Mutating a minibinder against gamma-glutamylcyclotransferase

The target was a gamma-glutamylcyclotransferase from Alphaproteobacteria.

Target sequence: MDHLFVYGSLQPGEANELVMKGIGGEWRKATIKGRWHEEGWGYVNHGLRGMVVDADGQEISGYIFTSSNLKSHWAMLDEFEGSDYERVETSAICPNGESVGVYVYALKRG

Starting binder sequence: MSAEEALEELIDLFDKRVKKKRKFFEELSKTTGKSSEEFEENIKNQKEEFNEFVEEFEEDGDEEAFVKMMEKFFFV

Folding the sequences together gives this model.
Amino acid sequence: MDHLFVYGSLQPGEANELVMKGIGGEWRKATIKGRWHEEGWGYVNHGLRGMVVDADGQEISGYIFTSSNLKSHWAMLDEFEGSDYERVETSAICPNGESVGVYVYALKRG
Amino acid sequence: MSAEEALEELIDLFDKRVKKKRKFFEELSKTTGKSSEEFEENIKNQKEEFNEFVEEFEEDGDEEAFVKMMEKFFFV
């Protein structure tokens, strides 16, 4: 079973939820530690943001997606998310205090 | 960059995002046998929502709405 933490459009009820529902798996609320990173969009000095993982950073709320199907879909997900993001490992904390090792798409630094 | 140029880039980026999403759904249909009808409806609804935003942005040019649209469709 692999775990993916999502914090944006892939979340339940968000614009790209069907991407994850199409893979099939189970959701669990959780948080990770990180920092929001706003790069701007040329027109607006803020927006088009992601996060970077940072153990000393802030709580970022989202969901753990757990699925045995993730192993066969990582390449497809990587292509969907695009080259601005990289898939890295971190720890997510569930409401009951449990720590779970997860993958997350973080903004590439530079 | 003008608001008009920014909107043109956003439209192009959205079209590319839709193409990636359609490619993803096509592969899922091949590997899982799931119906493509739900996938196509999702894309249709997303395009309709985006077009409504474009019309509103052309009238108001609201920077916060622009940021929210970027976050809605391109934020991971």
């Amino acid at each position: 079973m692999d775990h993916l933490f999502v914090y944006g459009s892939l979340q339940p009820g968000e614009a790209n939820e069907l991407v994850m529902k199409g893979i099939g798996g189970e959701w669990r609320k959780a948080t990770i530690k990180g920092r929001w990173h706003e790069e701007g969009w040329g027109y607006v000095n803020h927006g088009l943001r992601g996060m970077v993982v940072d153990a000393d950073g802030q709580e970022i709320s989202g969901y753990i997606f757990t699925s045995s199907n993730l192993k066969s879909h990582w390449a497809m997900l990587d292509e969907f998310e695009g080259s601005d993001y990289e898939r890295v490992e971190t720890s997510a904390i569930c409401p009951n205090g449990e720590s779970v090792g997860v993958y997350v798409y973080a903004l590439k630094r530079g | 960059m003008s608001a008009e140029e920014a909107l043109e880039e956003l439209i192009d980026l959205f079209d590319k995002r839709v193409k990636k999403k359609r490619k993803f759904f096509e592969e899922l249909s091949k590997t899982t046998g799931k119906s493509s009808e739900e996938f196509e409806e999702n894309i249709k609804n997303q395009k309709e929502e985006f077009n409504e935003f474009v019309e509103e942005f052309e009238e108001d040019g609201d920077e916060e709405a622009f940021v929210k649209m970027m976050e809605k469709f391109f934020f991971v």

All structures and mutation effects described here were computed predictions, not measurements.

The first design, S2D/E38A/F57Y, was predicted to bind about as well as the start, which remained the running best. In the binder's second helix, E38 had rested against target L18, which the shorter alanine only grazed. Position 57 traded packing on target Y43 for a faint touch on H46, and D2 made no lasting contact. The contacts given up appeared dispensable.

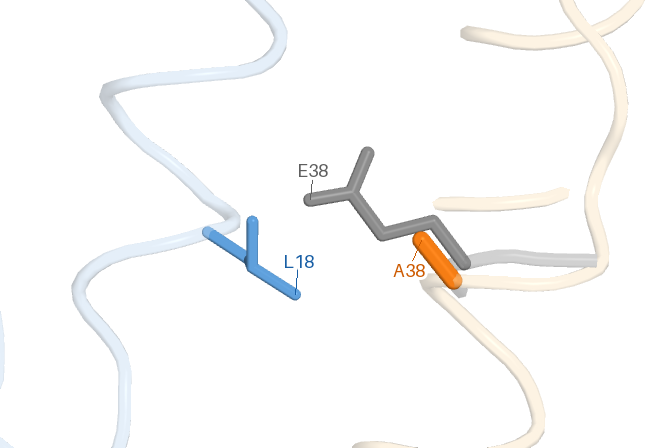
E38A beside target L18, with the old side chain gray, the new one orange and the target blue. Dashes in these pictures mark polar contacts in a single prediction; only those that persist from model to model count as bonds in the text.

R17K/T32S was predicted to bind better and became the running best. In the first helix, K17 kept arginine's packing on target F80 and the hydrogen bond to its backbone, but here lacked the salt bridge to target E81. Position 32 had no stable contact before or after. Any benefit may have been indirect, as binder K20 gained a hydrogen bond to the backbone of target E79 and binder F24 reached target H73.

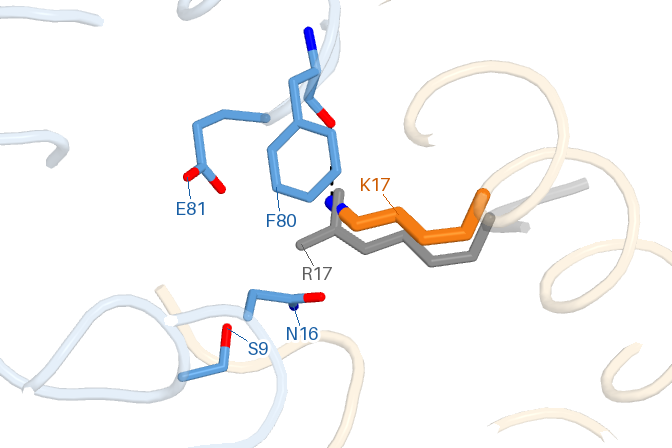
R17K with target S9, N16, F80 and E81.

K23R/E63Y was expected to be a weaker binder and was dropped. Arginine preserved the salt bridge from binder position 23 to target E79. In the third helix, E63 had lain against target Y43 and V44, whereas tyrosine met W41 and hydrogen-bonded to the backbone of E39. Binder A6 also left target Y43, so the bulky ring may have disturbed the fit along this loop.

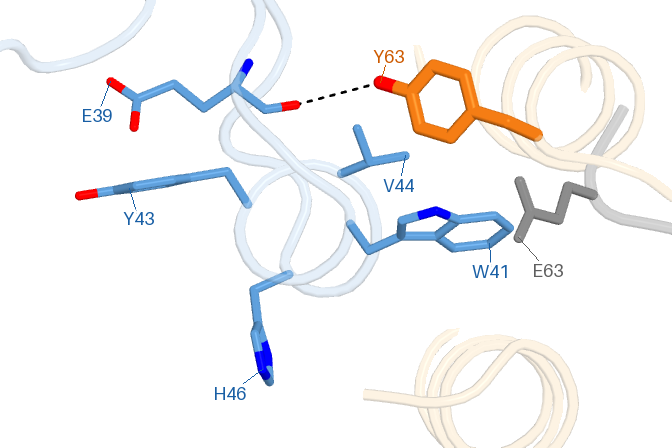
E63Y among target E39, W41, Y43 and V44.

F24V/E27I/V76L left predicted binding essentially unchanged and was not kept. In the first helix, the smaller V24 held target V19 and M76 and met F80, but lost I23, H73 and L77. Binder I27 stayed on target M76. At the C-terminus, L76 kept its backbone hydrogen bond to target G8 without valine's side-chain packing. New contacts from binder L28 to target V19 and M76 may have compensated.

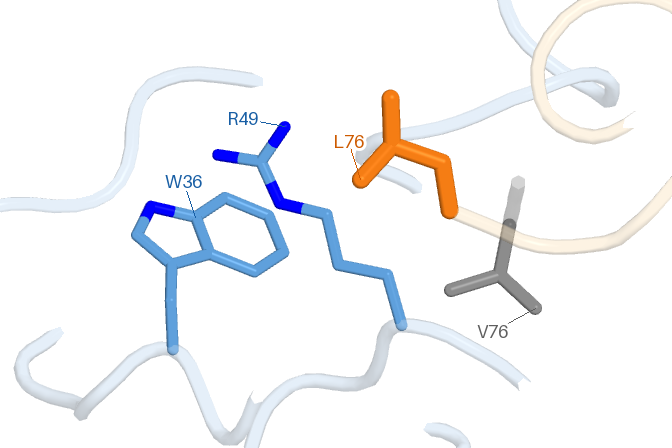
V76L near target W36 and R49, with the old binder laid onto the new pose.

By the model, F24N/F73Q/V76I was far less likely to bind, and it was discarded. Binder F24 had covered a largely hydrophobic patch of target V19, I23, H73, M76 and L77, of which asparagine reached only M76. Binder Q73 lost the packing on target A15, while I76 retained valine's contacts. Since valine had been tolerated at position 24, placing a polar amide there was a plausible cause, though it was not tested alone.

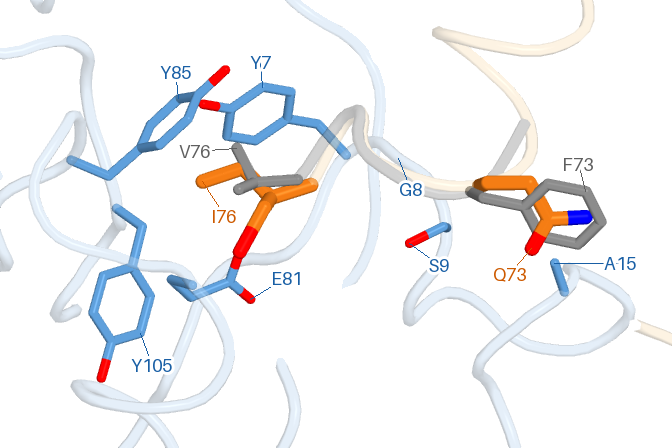
V76I and F73Q with target Y7, G8, A15, E81, Y85 and Y105.

A3L/A6V/L28M was predicted to bind worse and was set aside. Both alanines, early in the first helix, had sat against target Y43. The larger L3 had no steady partner, and V6 shifted to target V44. Binder M28 kept target G22 but exchanged I23 for H73, which binder F24 no longer reached. Either rearrangement could have been responsible.

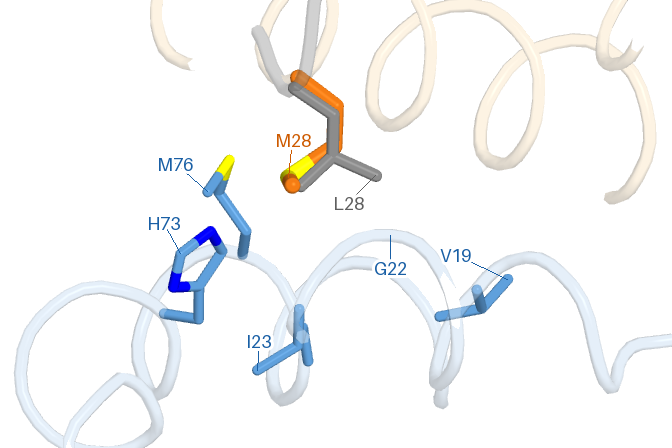
L28M with target G22, I23 and H73.

K20R/L28F/F73W was expected to be a stronger binder and took over as the running best. Binder F28 added target V19 to leucine's contacts with G22 and I23, suggesting that a broad ring covered this nonpolar helix surface more fully. Binder R20 kept lysine's contacts and added packing on target E79, while W73 engaged target A15 and N16 as phenylalanine had. Hydrogen bonds also formed from binder E27 to target H73 and from binder N42 to the backbone of target A15. No single mutation could be credited.

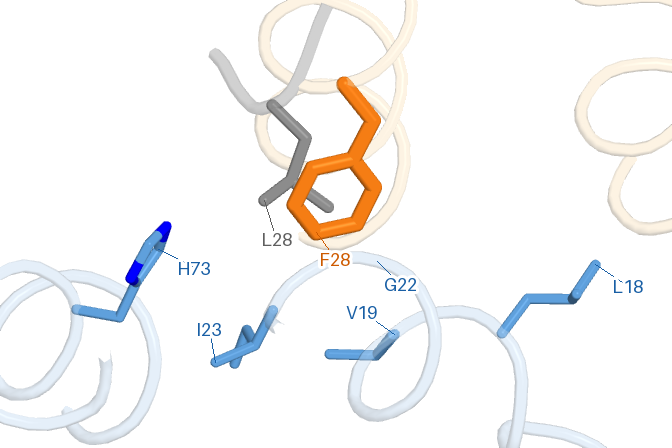
L28F with target V19, G22 and I23.

K21L/F75G was predicted to bind far worse and was rejected. In the first helix, K21 had hydrogen-bonded to target N16 and leaned on V19. Leucine, whose side chain cannot donate a hydrogen bond, met target F80 instead. In the binder's tail, G75 kept the hydrogen bonds to target S9 but lost the ring's packing on Y7, G8 and W36. Binder R20 also let go of target E79, and this design could not separate the costs of these losses.

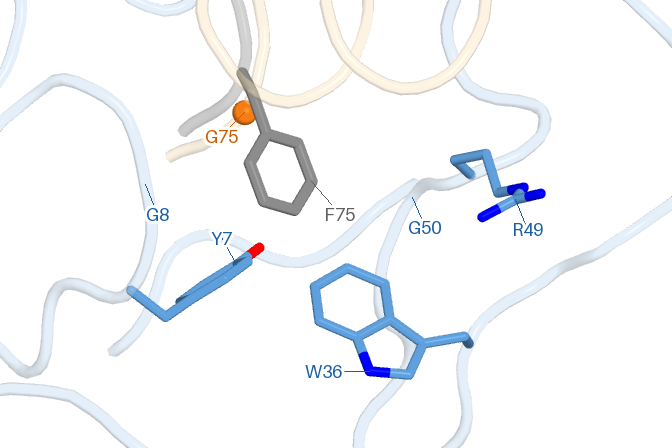
F75G with target Y7, G8 and W36.

K23Y/W73D/F75Y was far less likely to bind, by the model, and was not carried forward. No reliable binding pose emerged, so the new contacts were unknown. Previously, binder K23 had paired with target E79, W73 had covered target A15, and F75 had nestled against target Y7, G8 and W36. Removing a positive charge while making two aromatic positions more polar may have been too much at once.

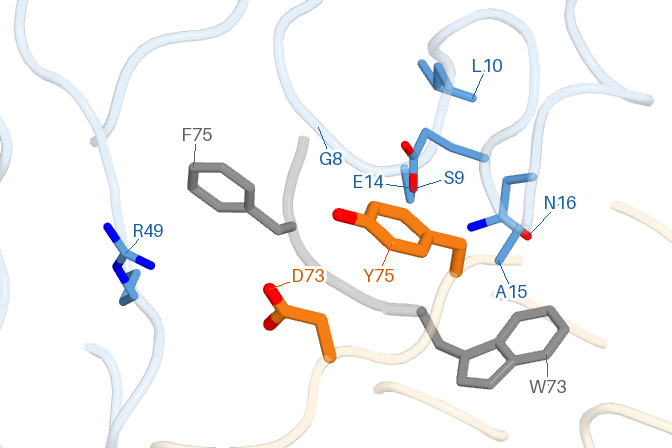
F75Y and W73D laid onto the earlier design's pose, near target G8, S9, A15 and N16.

E37K/M70R made no appreciable difference to predicted binding, and the running best stood. Position 37, in the second helix, had no stable target contact with either charge. In the third helix, M70 had touched target L48, whereas arginine lay against neighboring G47 and hydrogen-bonded to its backbone, apparently an even exchange.

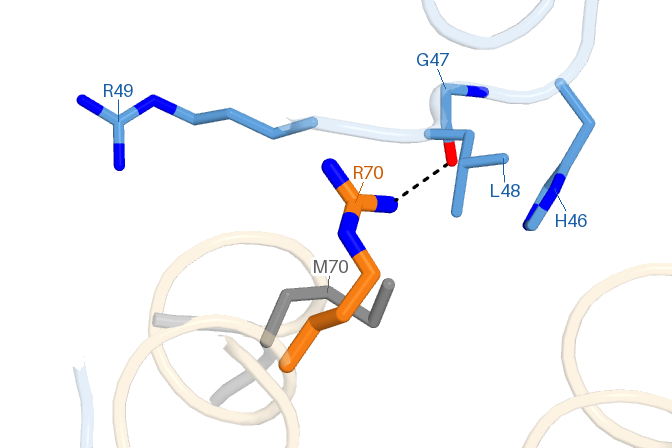
M70R beside target G47 and L48.

M1F/F25W was expected to be a much weaker binder and was abandoned. At the previously unengaged N-terminus, F1 reached target V44 and N45, while W25 in the first helix kept target L18 and added G22. However, binder R20 lost target E79, and binder K21 lost target V19. The larger rings may have gained their contacts by shifting the binder away from more useful ones.

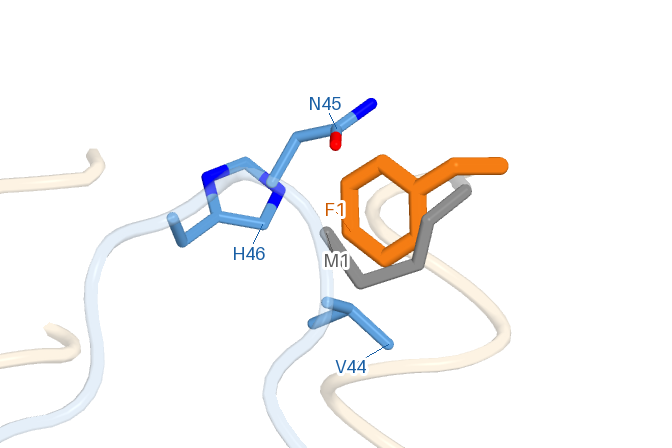
M1F near target V44, N45 and H46, with the old binder laid onto the new pose.

M1P/R20E was predicted to bind better and became the running best. Proline, compact and rigid, settled against target V44. Binder E20 still lay along target E79 and F80, but it lost the backbone hydrogen bond and brought a negative charge close to E79, whose salt bridge with binder K23 also disappeared. The proline contact may have helped, but the contacts did not readily explain the gain.

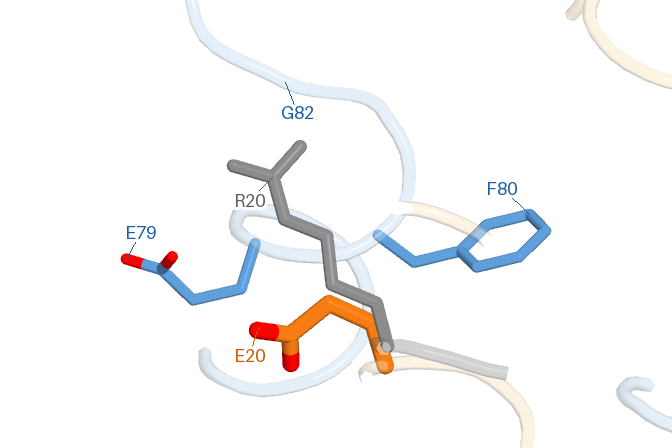
R20E with target E79, F80 and G82.

With T31D/M70R, the design was about as likely to bind as the running best, by the model, and neither mutation was kept. Position 31, in the first helix, remained without a steady contact. Binder R70 left target L48 for a hydrogen bond and packing with Y43 and a salt bridge with D84. Repulsion from nearby target R49, or binder E63 losing target Y43, may have offset those gains.

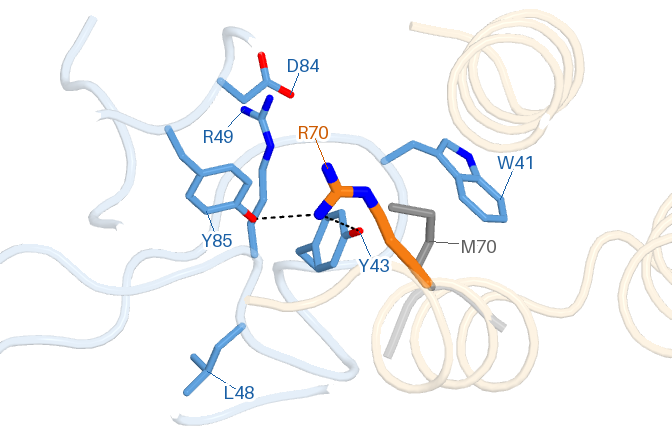
M70R among target Y43, L48, R49 and D84.

Weaker binding was predicted for G61P/M70N, so it was dropped. The short, polar N70 only brushed target Y43, V44 and L48, offering neither methionine's packing nor arginine's substitute bonds. P61, in the loop before the third helix, skimmed target W41, and binder E63 moved from target Y43 to G40. The cost could have come from lost packing or from stiffening a glycine-containing loop.

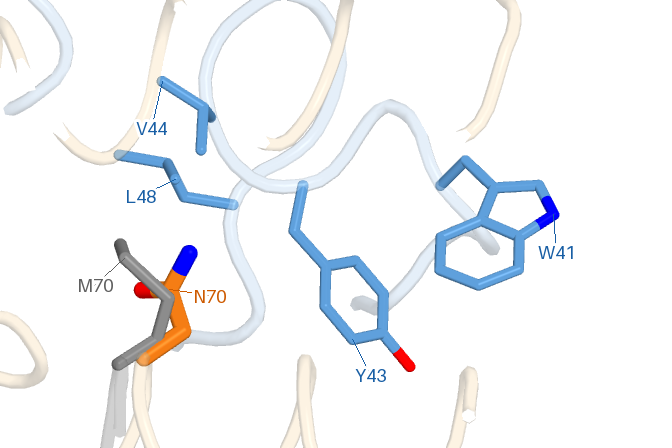
M70N near target Y43, V44 and L48.

E20R/F75G/V76L came out level with the running best in predicted binding and was not adopted. Binder R20 regained its hydrogen bond to the backbone of target E79, and binder K23 regained its salt bridge. G75 lost the ring's packing but stayed bonded to target S9, while L76 matched valine's contacts. The ring at binder position 75 was therefore not essential here, which suggested that K21L had contributed to the earlier drop with K21L/F75G.

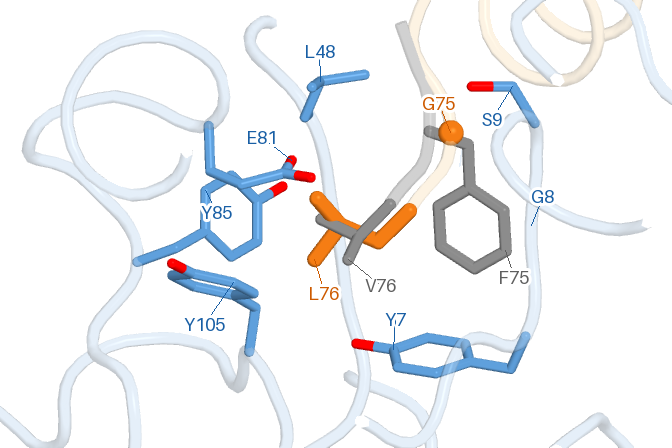
V76L and F75G with target Y7, G8, S9, E81, Y85 and Y105.

E27V/F39L was predicted to bind much worse and was discarded. Binder V27 moved onto target M76, giving up glutamate's hydrogen bond and packing with H73. In the second helix, L39 lost phenylalanine's light touch on target L18, and binder K21 and F28 both came off target V19. Isoleucine had been tolerated at position 27 before the H73 bond appeared, so losing that bond may have mattered, although F39L could have shared the cost.

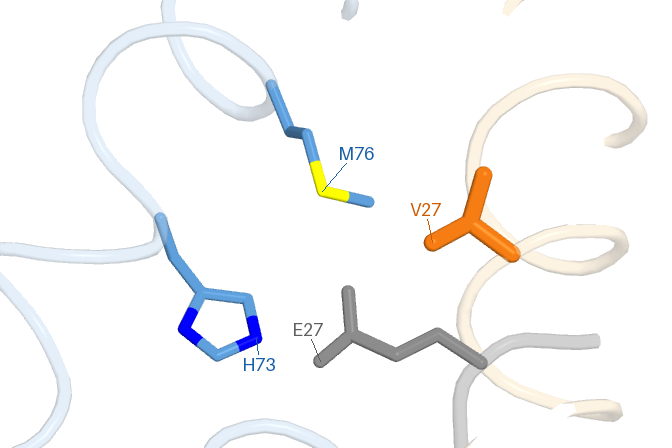
E27V with target H73 and M76.

The best design overall came from R17K/T32S, then K20R/L28F/F73W, then M1P/R20E. It differed from the start by M1P/R17K/K20E/L28F/T32S/F73W and was predicted to bind far better, with a confidently modelled interface.

Final binder sequence: PSAEEALEELIDLFDKKVKEKRKFFEEFSKTSGKSSEEFEENIKNQKEEFNEFVEEFEEDGDEEAFVKMMEKWFFV

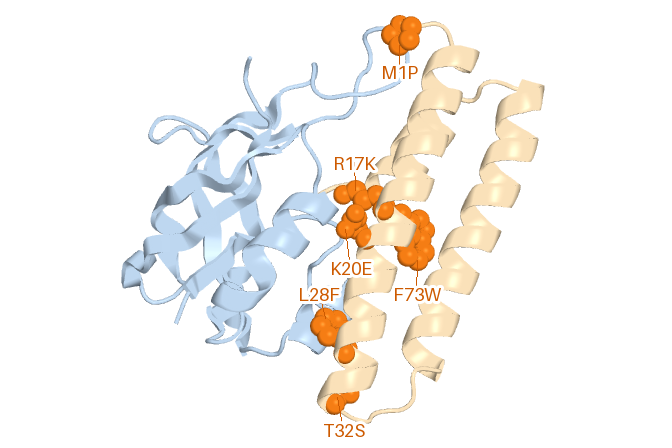
The whole final complex, with the target pale blue, the binder pale orange and side chains that differ from the start as orange spheres.

The predictions favored a binder whose first helix laid hydrophobic side chains across target L18, V19, G22, I23, M76 and L77, as phenylalanines at positions 24, 25 and 28 did. Polar partners bordered this patch: binder K17 at target F80 and E81, binder K21 at target N16, and binder E27 at target H73. Binder position 20 accepted a long side chain of either charge.

Toward the C-terminus, the favored designs placed an aromatic residue at binder position 73 against target A15 and bonded the backbone of positions 75 and 76 to target S9 and G8, with some freedom in those two side chains. Binder position 70 accepted the long chains of methionine or arginine, and compact P1 and A6 suited the target loop around Y43 and V44.

The predictions disfavored designs with short polar residues at binder positions 24, 70 or 73, bulkier residues near the N-terminus or at 25 and 63, or nonpolar replacements that removed the hydrogen bonds at 21 and 27. Each of these was tested alongside other mutations, so its individual effect remained an inference.